Binder mutations against phosphoribulokinase

The target is phosphoribulokinase from Methylobacter.

Target sequence: MASIIIKPGLKSINLAKYINALGPRLTRHGYNAKALAELLDTKPAEIRSFLQGNLTPARTQELQNSLLAIGIPL

Starting binder: SSEEILKLALRAADILLDARAARNNLALSRRVRRDNEEWVERAFVELDRIEIDESSEDRDEARALKALARKILRSARKRLEELKELIRAAA

Predicted starting complex, target first:
């Protein structure tokens, strides 16, 4: 699925281009939704939703902080 | 523009991922740190110089990307410093 589902508010659309462009980079480094979910102790479906901009702003920020803490710049 | 900031953020992300990947390979760690340390410091300066056009339709995107890019740059700087310590410890 290539399309970003835009949530109400500008914050999710504000990061969609970055997230979509980062995806191939993560794949090249061996990361996919399953791998990221394992690193963060969560479900692959949540990581897929995060990448598509389908989480709340608060949860998006929380996952971004967690990923940055382990060195993954989502 | 938001496009300019996006490109900076993506390059910073590339550096961060490369630094994470290099942490177990001494030769790669030396290369990644050497090749990127100066750019990361210049990128902080460039990012601060990019003014957001408040009349632009992409102003909110640009603002969000600028905040994100700064966070990624801080993390990249930290990871490059960690590579420096790994290099020193291996000497």

Every structure and binding effect described here is a computer prediction, and none has been measured.

1. If we change the binder's L to T at position 17, A to L at position 21 and A to N at position 64, what would you anticipate? In the first helix, L17 rests against target R25, L26, H29 and P73, and A21 grazes H29. In the third, A64 brushes target N14 and L15. The prediction is a large decline, with no reliable bound structure. Small, polar threonine may cover leucine's patch poorly, though any of the mutations could be responsible. The starting design remains the parent.

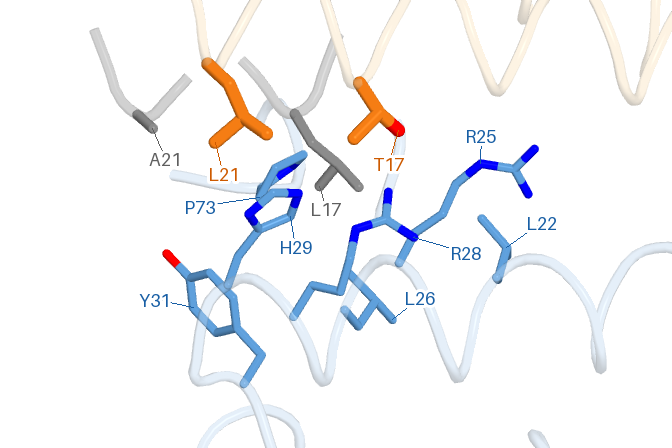
L to T at position 17 and A to L at position 21 near target R25, L26 and H29, with old side chains gray, new ones orange and target residues blue. The close-ups each come from a single predicted structure, whose polar contacts are dashed; the description keeps to bonds found in a majority of the models.

2. How does a variant with A to E at position 9 and D to Y at position 18 compare with the parent? Both sites are in the first helix, where A9 touches target Y18 and D18 skims target H29. It is predicted to bind far more weakly, and its placement is uncertain. A charged glutamate may fit badly where a methyl group meets the target's aromatic ring.

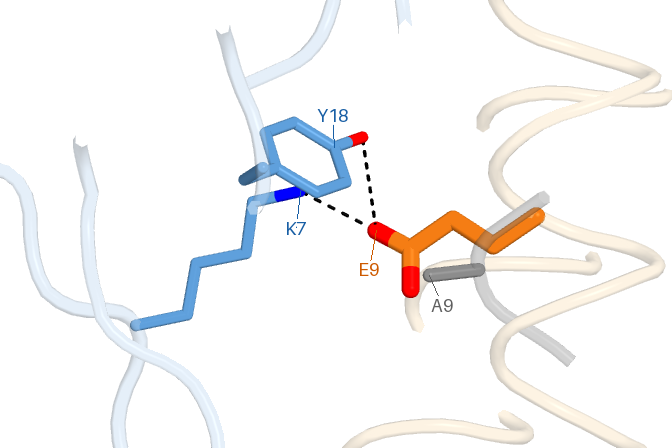
A to E at position 9, with target K7 and Y18.

3. Is it likely to be harmful to change L to M at position 16 and E to D at position 61? L16, in the first helix, contacts target G71 and P73. E61, in the third, touches target N14 and forms a salt bridge with K17. No, the predicted benefit is large, and this variant becomes the parent. M16 keeps leucine's contacts and also reaches target L68. D61 gives up the salt bridge but hydrogen-bonds to target S12 and N14, including the N14 backbone. Elsewhere, binder L65 meets target N14, and binder K71 hydrogen-bonds to target Q64. Methionine's flexible reach and aspartate's suitability for capping the start of a target helix could both contribute.

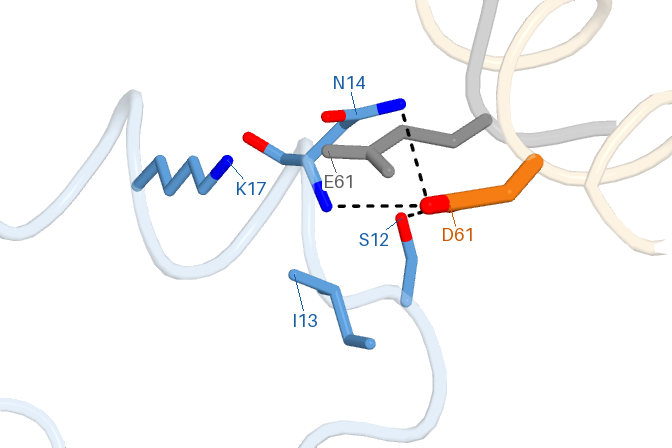
E to D at position 61, with target S12, N14 and K17.

4. What would you expect from D to W at position 14, R to V at position 20 and K to H at position 71? Binder D14 forms a salt bridge with target R25, and R20 hydrogen-bonds to target Y31 and the I70 backbone. Binder K71 bonds to target Q64 and lies against L68. Predicted binding falls steeply, and no dependable complex emerges. The likely cost is disturbing several polar links together.

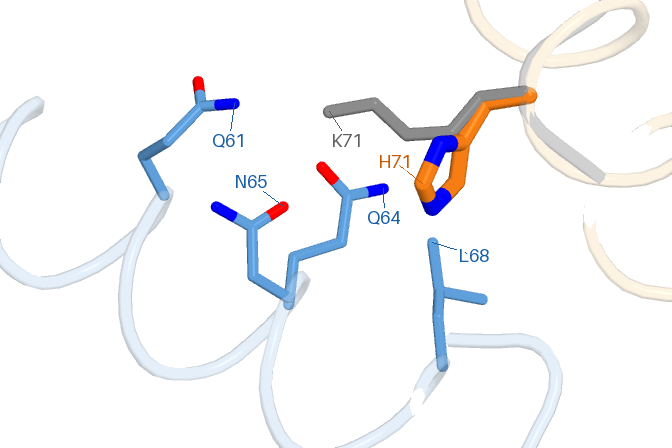
K to H at position 71, laid onto the parent's pose, with target Q64, N65 and L68.

5. How does binding compare after R to W at position 20 and R to L at position 79? Binder R20 bonds to target Y31 and the I70 backbone, while R79, in the third helix, bonds to the target's A69 backbone. Modelled binding is much weaker, with the arrangement unresolved. Leucine's side chain cannot donate a hydrogen bond and tryptophan lacks arginine's flexibility, so these backbone oxygens may lose their partners.

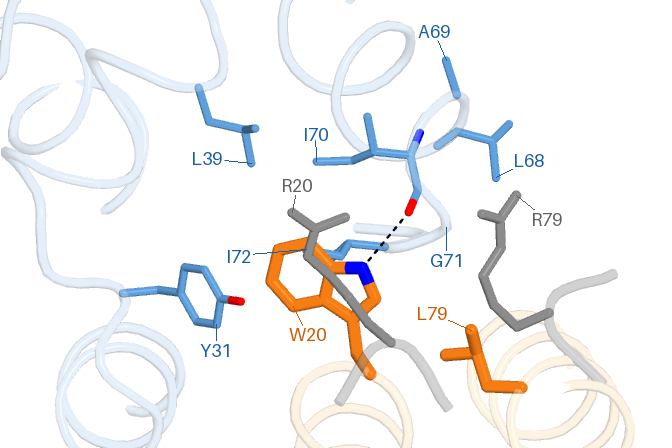
R to W at position 20 and R to L at position 79, with target Y31, A69 and I70.

6. Would L to Y at position 6, M to W at position 16 and R to L at position 20 do harm? Binder L6 lies against target K17 and Y18, M16 against target L68, G71 and P73, and R20 bonds to target Y31 and I70. Yes, the predicted harm is severe, and there is no trustworthy pose. The larger rings may crowd the interface, and leucine cannot replace arginine's hydrogen bonds.

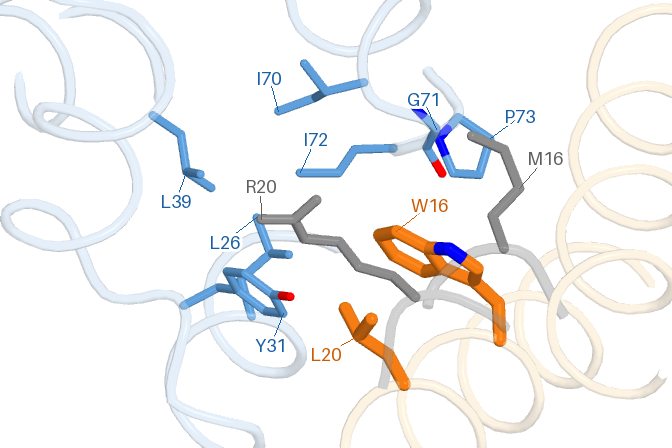
M to W at position 16 and R to L at position 20, with target Y31, I70, G71 and P73.

7. Suppose we try D to S at position 14 and M to Q at position 16: what happens? Binder D14 pairs with target R25, and M16 covers target L68, G71 and P73. A large decline is predicted, with the binder's position in doubt. Serine forfeits the salt bridge, while glutamine, though close to methionine in size, may be too polar for this surface.

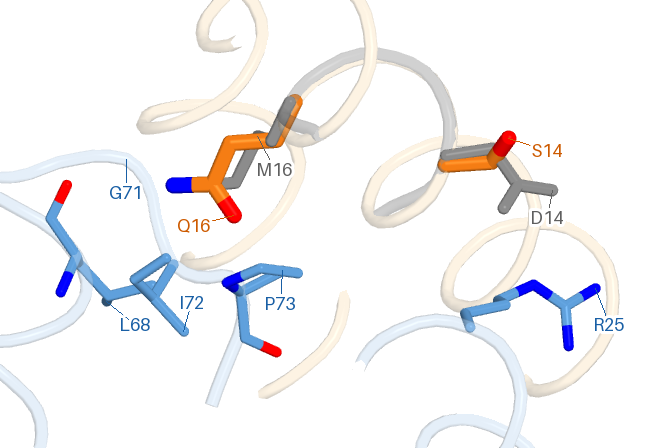
M to Q at position 16 and D to S at position 14, laid onto the parent's pose, with target R25, L68 and P73.

8. Where does a variant with L to I at position 17 and A to V at position 21 stand against the parent? Binder L17 now contacts target R25, L26, H29, Y31 and P73, and A21 just reaches H29. Its computed binding is far weaker, without a credible bound structure. Both new residues branch close to the backbone, which suits helices less well and may spoil the fit despite their similar chemistry.

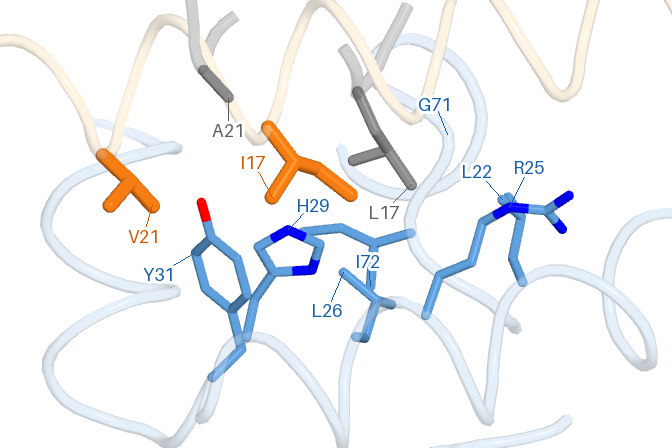
L to I at position 17 and A to V at position 21, with target L26, H29 and Y31.

9. Are A to F at position 9, L to M at position 17 and L to F at position 65 likely to hurt? Binder A9 meets target Y18, L17 sits among target R25, L26, H29, Y31 and P73, and L65 touches target N14. Yes, predicted binding suffers greatly, and the pose is unreliable. Position 9 may lack room for a ring, or position 17 may need leucine's shape, but no single mutation can be blamed.

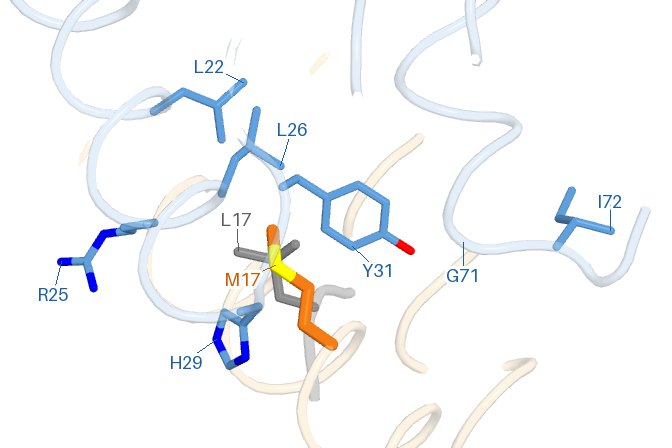
L to M at position 17, with target R25, L26, H29 and Y31.

10. What do you anticipate from A to L at position 62, L to M at position 68 and K to W at position 71, all in the third helix? Binder A62 grazes target N14, binder L68 contacts target Y18, and K71 touches target L68 and bonds to Q64. The prediction is a large decline. L62 still only grazes target N14, M68 touches target I6, L15 and Y18, and W71 meets target I4 and L68 but loses the Q64 bond. Meanwhile, binder M16 loses target L68, and D61 loses its packing and backbone bond with target N14. The new nonpolar contacts apparently fail to repay those losses.

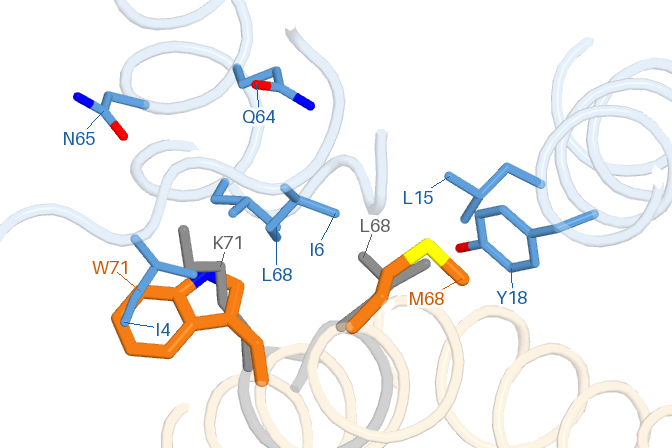
L to M at position 68 and K to W at position 71, with target I4, I6, L15, Y18 and L68.

11. How does the binder compare with its parent after L to V at position 17 and R to K at position 20? L17 occupies the patch around target L26 and P73, and R20 bonds to target Y31 and the I70 backbone. It is expected to bind much more weakly, with no settled pose. Valine has less reach than leucine, and lysine keeps the charge but may not span both of arginine's partners.

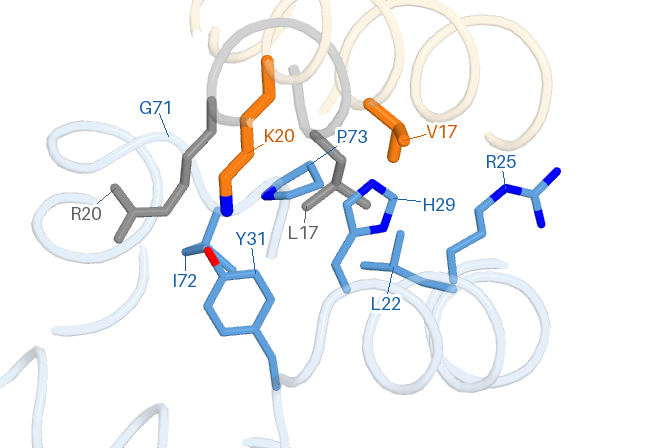
L to V at position 17 and R to K at position 20, laid onto the parent's pose, with target H29, Y31 and P73.

12. Should we expect harm from L to R at position 17 and R to P at position 20? Again, L17 contacts target R25, L26, H29, Y31 and P73, and R20 bonds to target Y31 and I70. Yes, the computed loss is large, and the complex is uncertain. Arginine would bring positive charge near target R25, while proline removes the hydrogen bonds and probably distorts the first helix.

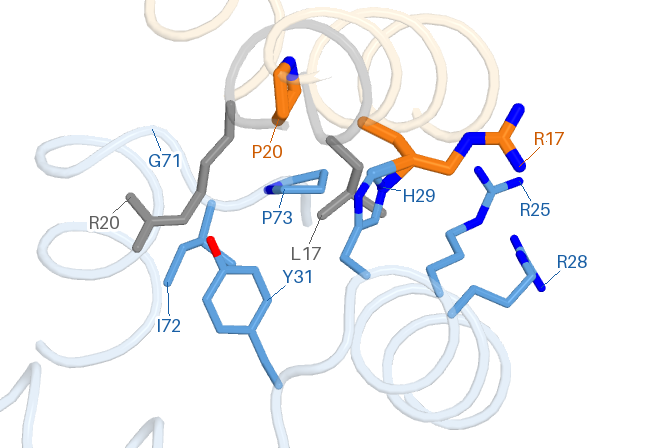
L to R at position 17 and R to P at position 20, with target R25, H29 and Y31.

13. What would you predict for L to F at position 65, L to F at position 68 and R to H at position 79? Along the third helix, these residues touch target N14, touch Y18 and bond to the A69 backbone, respectively. The prediction is an improvement, and this variant becomes the parent. F65 contacts target N14, L15 and Y18, and F68 contacts target L15, Y18 and L74. H79 bonds to the target's L68 backbone and rests against I70 and G71. Binder E3 also gains a salt bridge to target K17, K71 a hydrogen bond to target N65, and S75 one to the target's L68 backbone. The rings plausibly fill the space around target Y18 better, though credit cannot be divided. F65 also appears in variant 9, so its companions evidently matter.

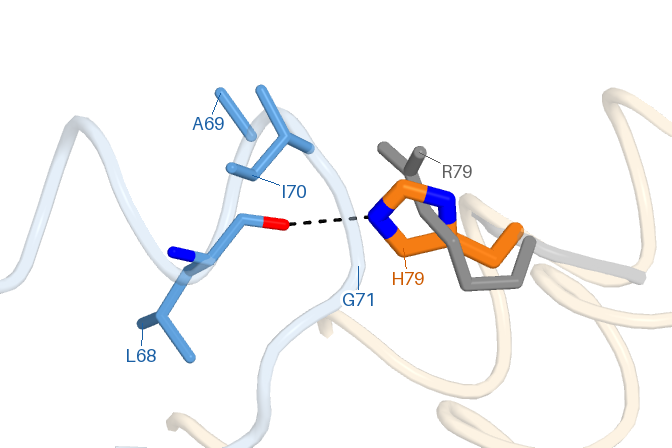
R to H at position 79, with target L68, A69, I70 and G71.

14. How does a variant with L to Q at position 10 and I to E at position 72 measure up to this parent? Binder L10, in the first helix, touches target Y18, A21 and R25, and binder I72, in the third, touches target P73. Predicted binding is far weaker, and its geometry is unclear. Both mutations put polar groups into largely nonpolar contacts, where shedding water is probably costly.

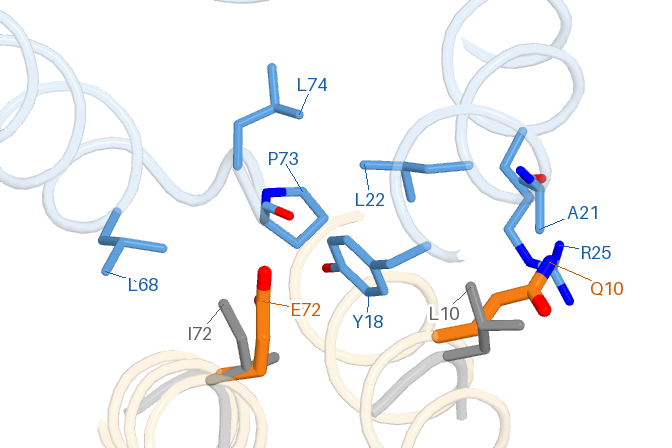
L to Q at position 10 and I to E at position 72, laid onto the parent's pose, with target Y18, A21 and P73.

15. Is it damaging to change L to K at position 10, M to Q at position 16 and D to T at position 18? Binder L10 meets target Y18, A21 and R25, M16 now covers target L68, G71, I72 and P73, and D18 skims target H29. Yes, the modelled damage is heavy, leaving no reliable pose. Lysine may be repelled by target R25, and glutamine again makes position 16 polar.

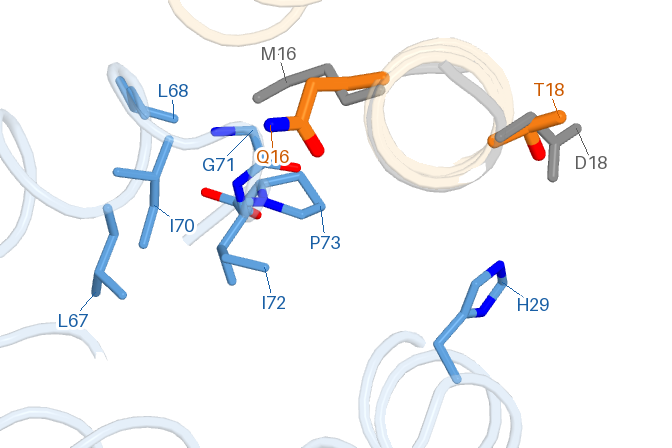
M to Q at position 16 and D to T at position 18, laid onto the parent's pose, with target H29, L68 and P73.

16. If we try L to A at position 10 and M to F at position 16, what follows? Binder L10 lies against target Y18, A21 and R25, and M16 against target L68 and the G71 to P73 loop. Computed binding drops sharply, and the placement cannot be trusted. Alanine may leave a gap, while a rigid ring may follow the loop less well than methionine.

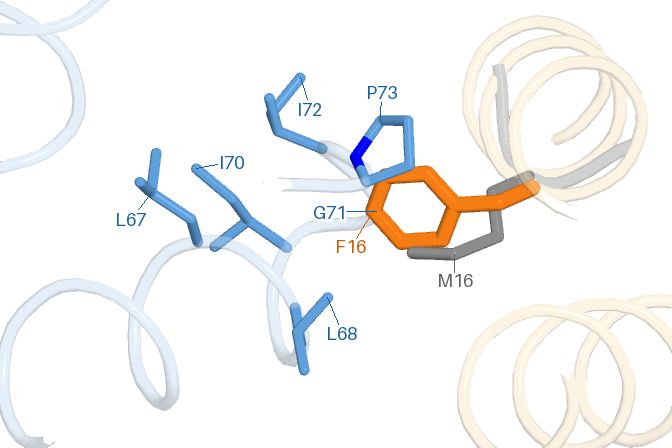
M to F at position 16, laid onto the parent's pose, with target G71, I72 and P73.

17. How does binding compare with the parent's after A to W at position 13 and L to Y at position 17? Binder A13 sits against target Y18 and P73, and L17, a turn along, shares P73 and reaches R25, L26, H29 and Y31. It is predicted to be much weaker, with no convincing complex. Large rings here would probably hold the first helix away from the target.

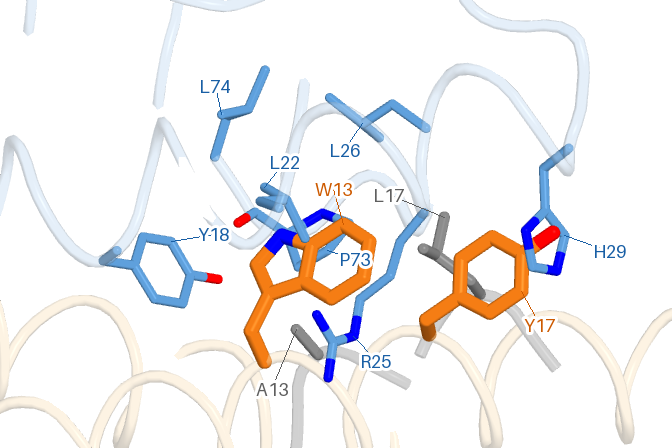
L to Y at position 17 and A to W at position 13, laid onto the parent's pose, with target Y18, L26 and P73.

18. Are L to M at position 10 and D to M at position 14 likely to be harmful? Binder L10 touches target Y18, A21 and R25, and D14 forms the salt bridge to R25. Yes, a large loss is predicted, and the pose is doubtful. The first mutation is chemically mild, so the missing negative charge is a natural suspect, though it is not tested alone.

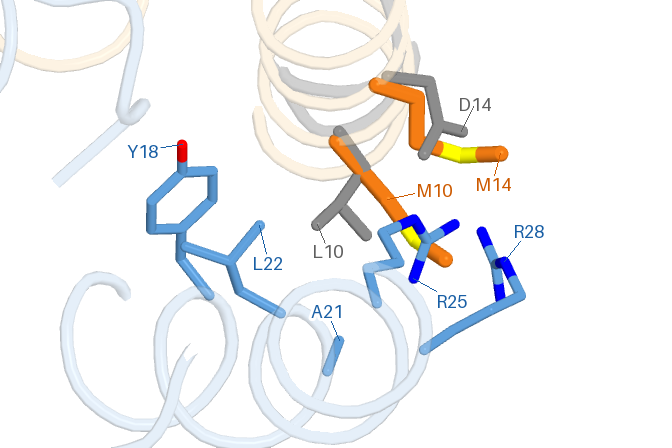
L to M at position 10 and D to M at position 14, laid onto the parent's pose, with target Y18, A21 and R25.

19. What would you anticipate from L to E at position 10, D to E at position 14 and F to I at position 68? Binder L10 contacts target Y18, A21 and R25, D14 pairs with R25, and F68 meets target L15, Y18 and L74. The prediction is a large decline, without a dependable structure. Position 14 keeps its charge, but that may not offset a charged group at position 10 and the loss of the ring at 68.

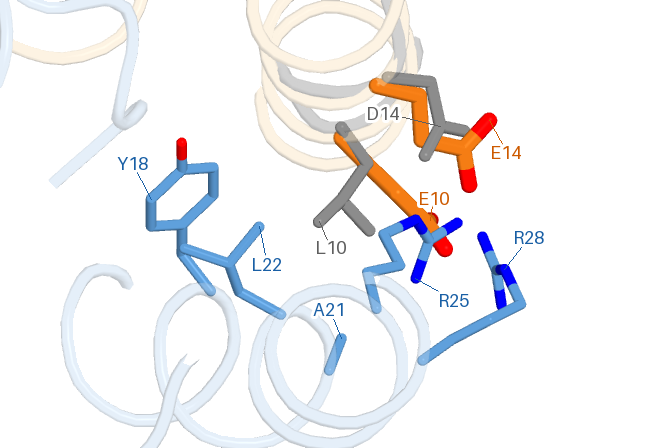
L to E at position 10 and D to E at position 14, laid onto the parent's pose, with target Y18, A21 and R25.

The best design overall is variant 13, which carries M16, D61, F65, F68 and H79. It is predicted to bind far better than the starting design, and its interface is modelled with confidence.

Final binder: SSEEILKLALRAADIMLDARAARNNLALSRRVRRDNEEWVERAFVELDRIEIDESSEDRDDARAFKAFARKILRSARKHLEELKELIRAAA

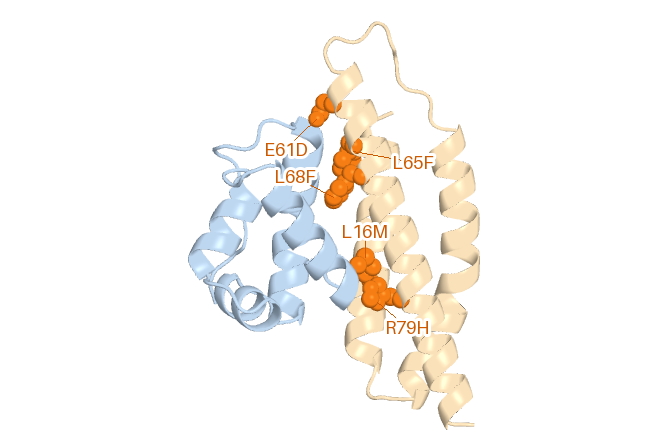
The whole final complex, with the target pale blue, the binder pale orange and the side chains that differ from the start as orange spheres.

So what does this target want? The predictions favor a nonpolar center built from the binder's first and third helices. Binder L6, L10, F65 and F68 surround target Y18, with small alanines at 9 and 13 allowing a close approach. Around target P73, they favor flexible methionine at binder position 16, leucine at 17 and isoleucine at 72.

At the edges, they favor well-placed polar groups: binder E3 and D14 opposite target K17 and R25, D61 at target S12 and N14, and K71 at target Q64 and N65. Binder R20 bonds to target Y31 and, with S75 and H79, supplies hydrogen bonds to the target backbone at L68 and I70.

Because mutations always come in groups, individual preferences remain inferences. The predictions argue against polar residues in the nonpolar center, large rings at binder positions 9, 13, 16 and 17, and trading hydrogen bonds for bulk. They also counsel leaving binder L10, D14, L17 and R20 alone, since every variant that alters one of them is predicted to bind far worse, even when the replacement is chemically similar.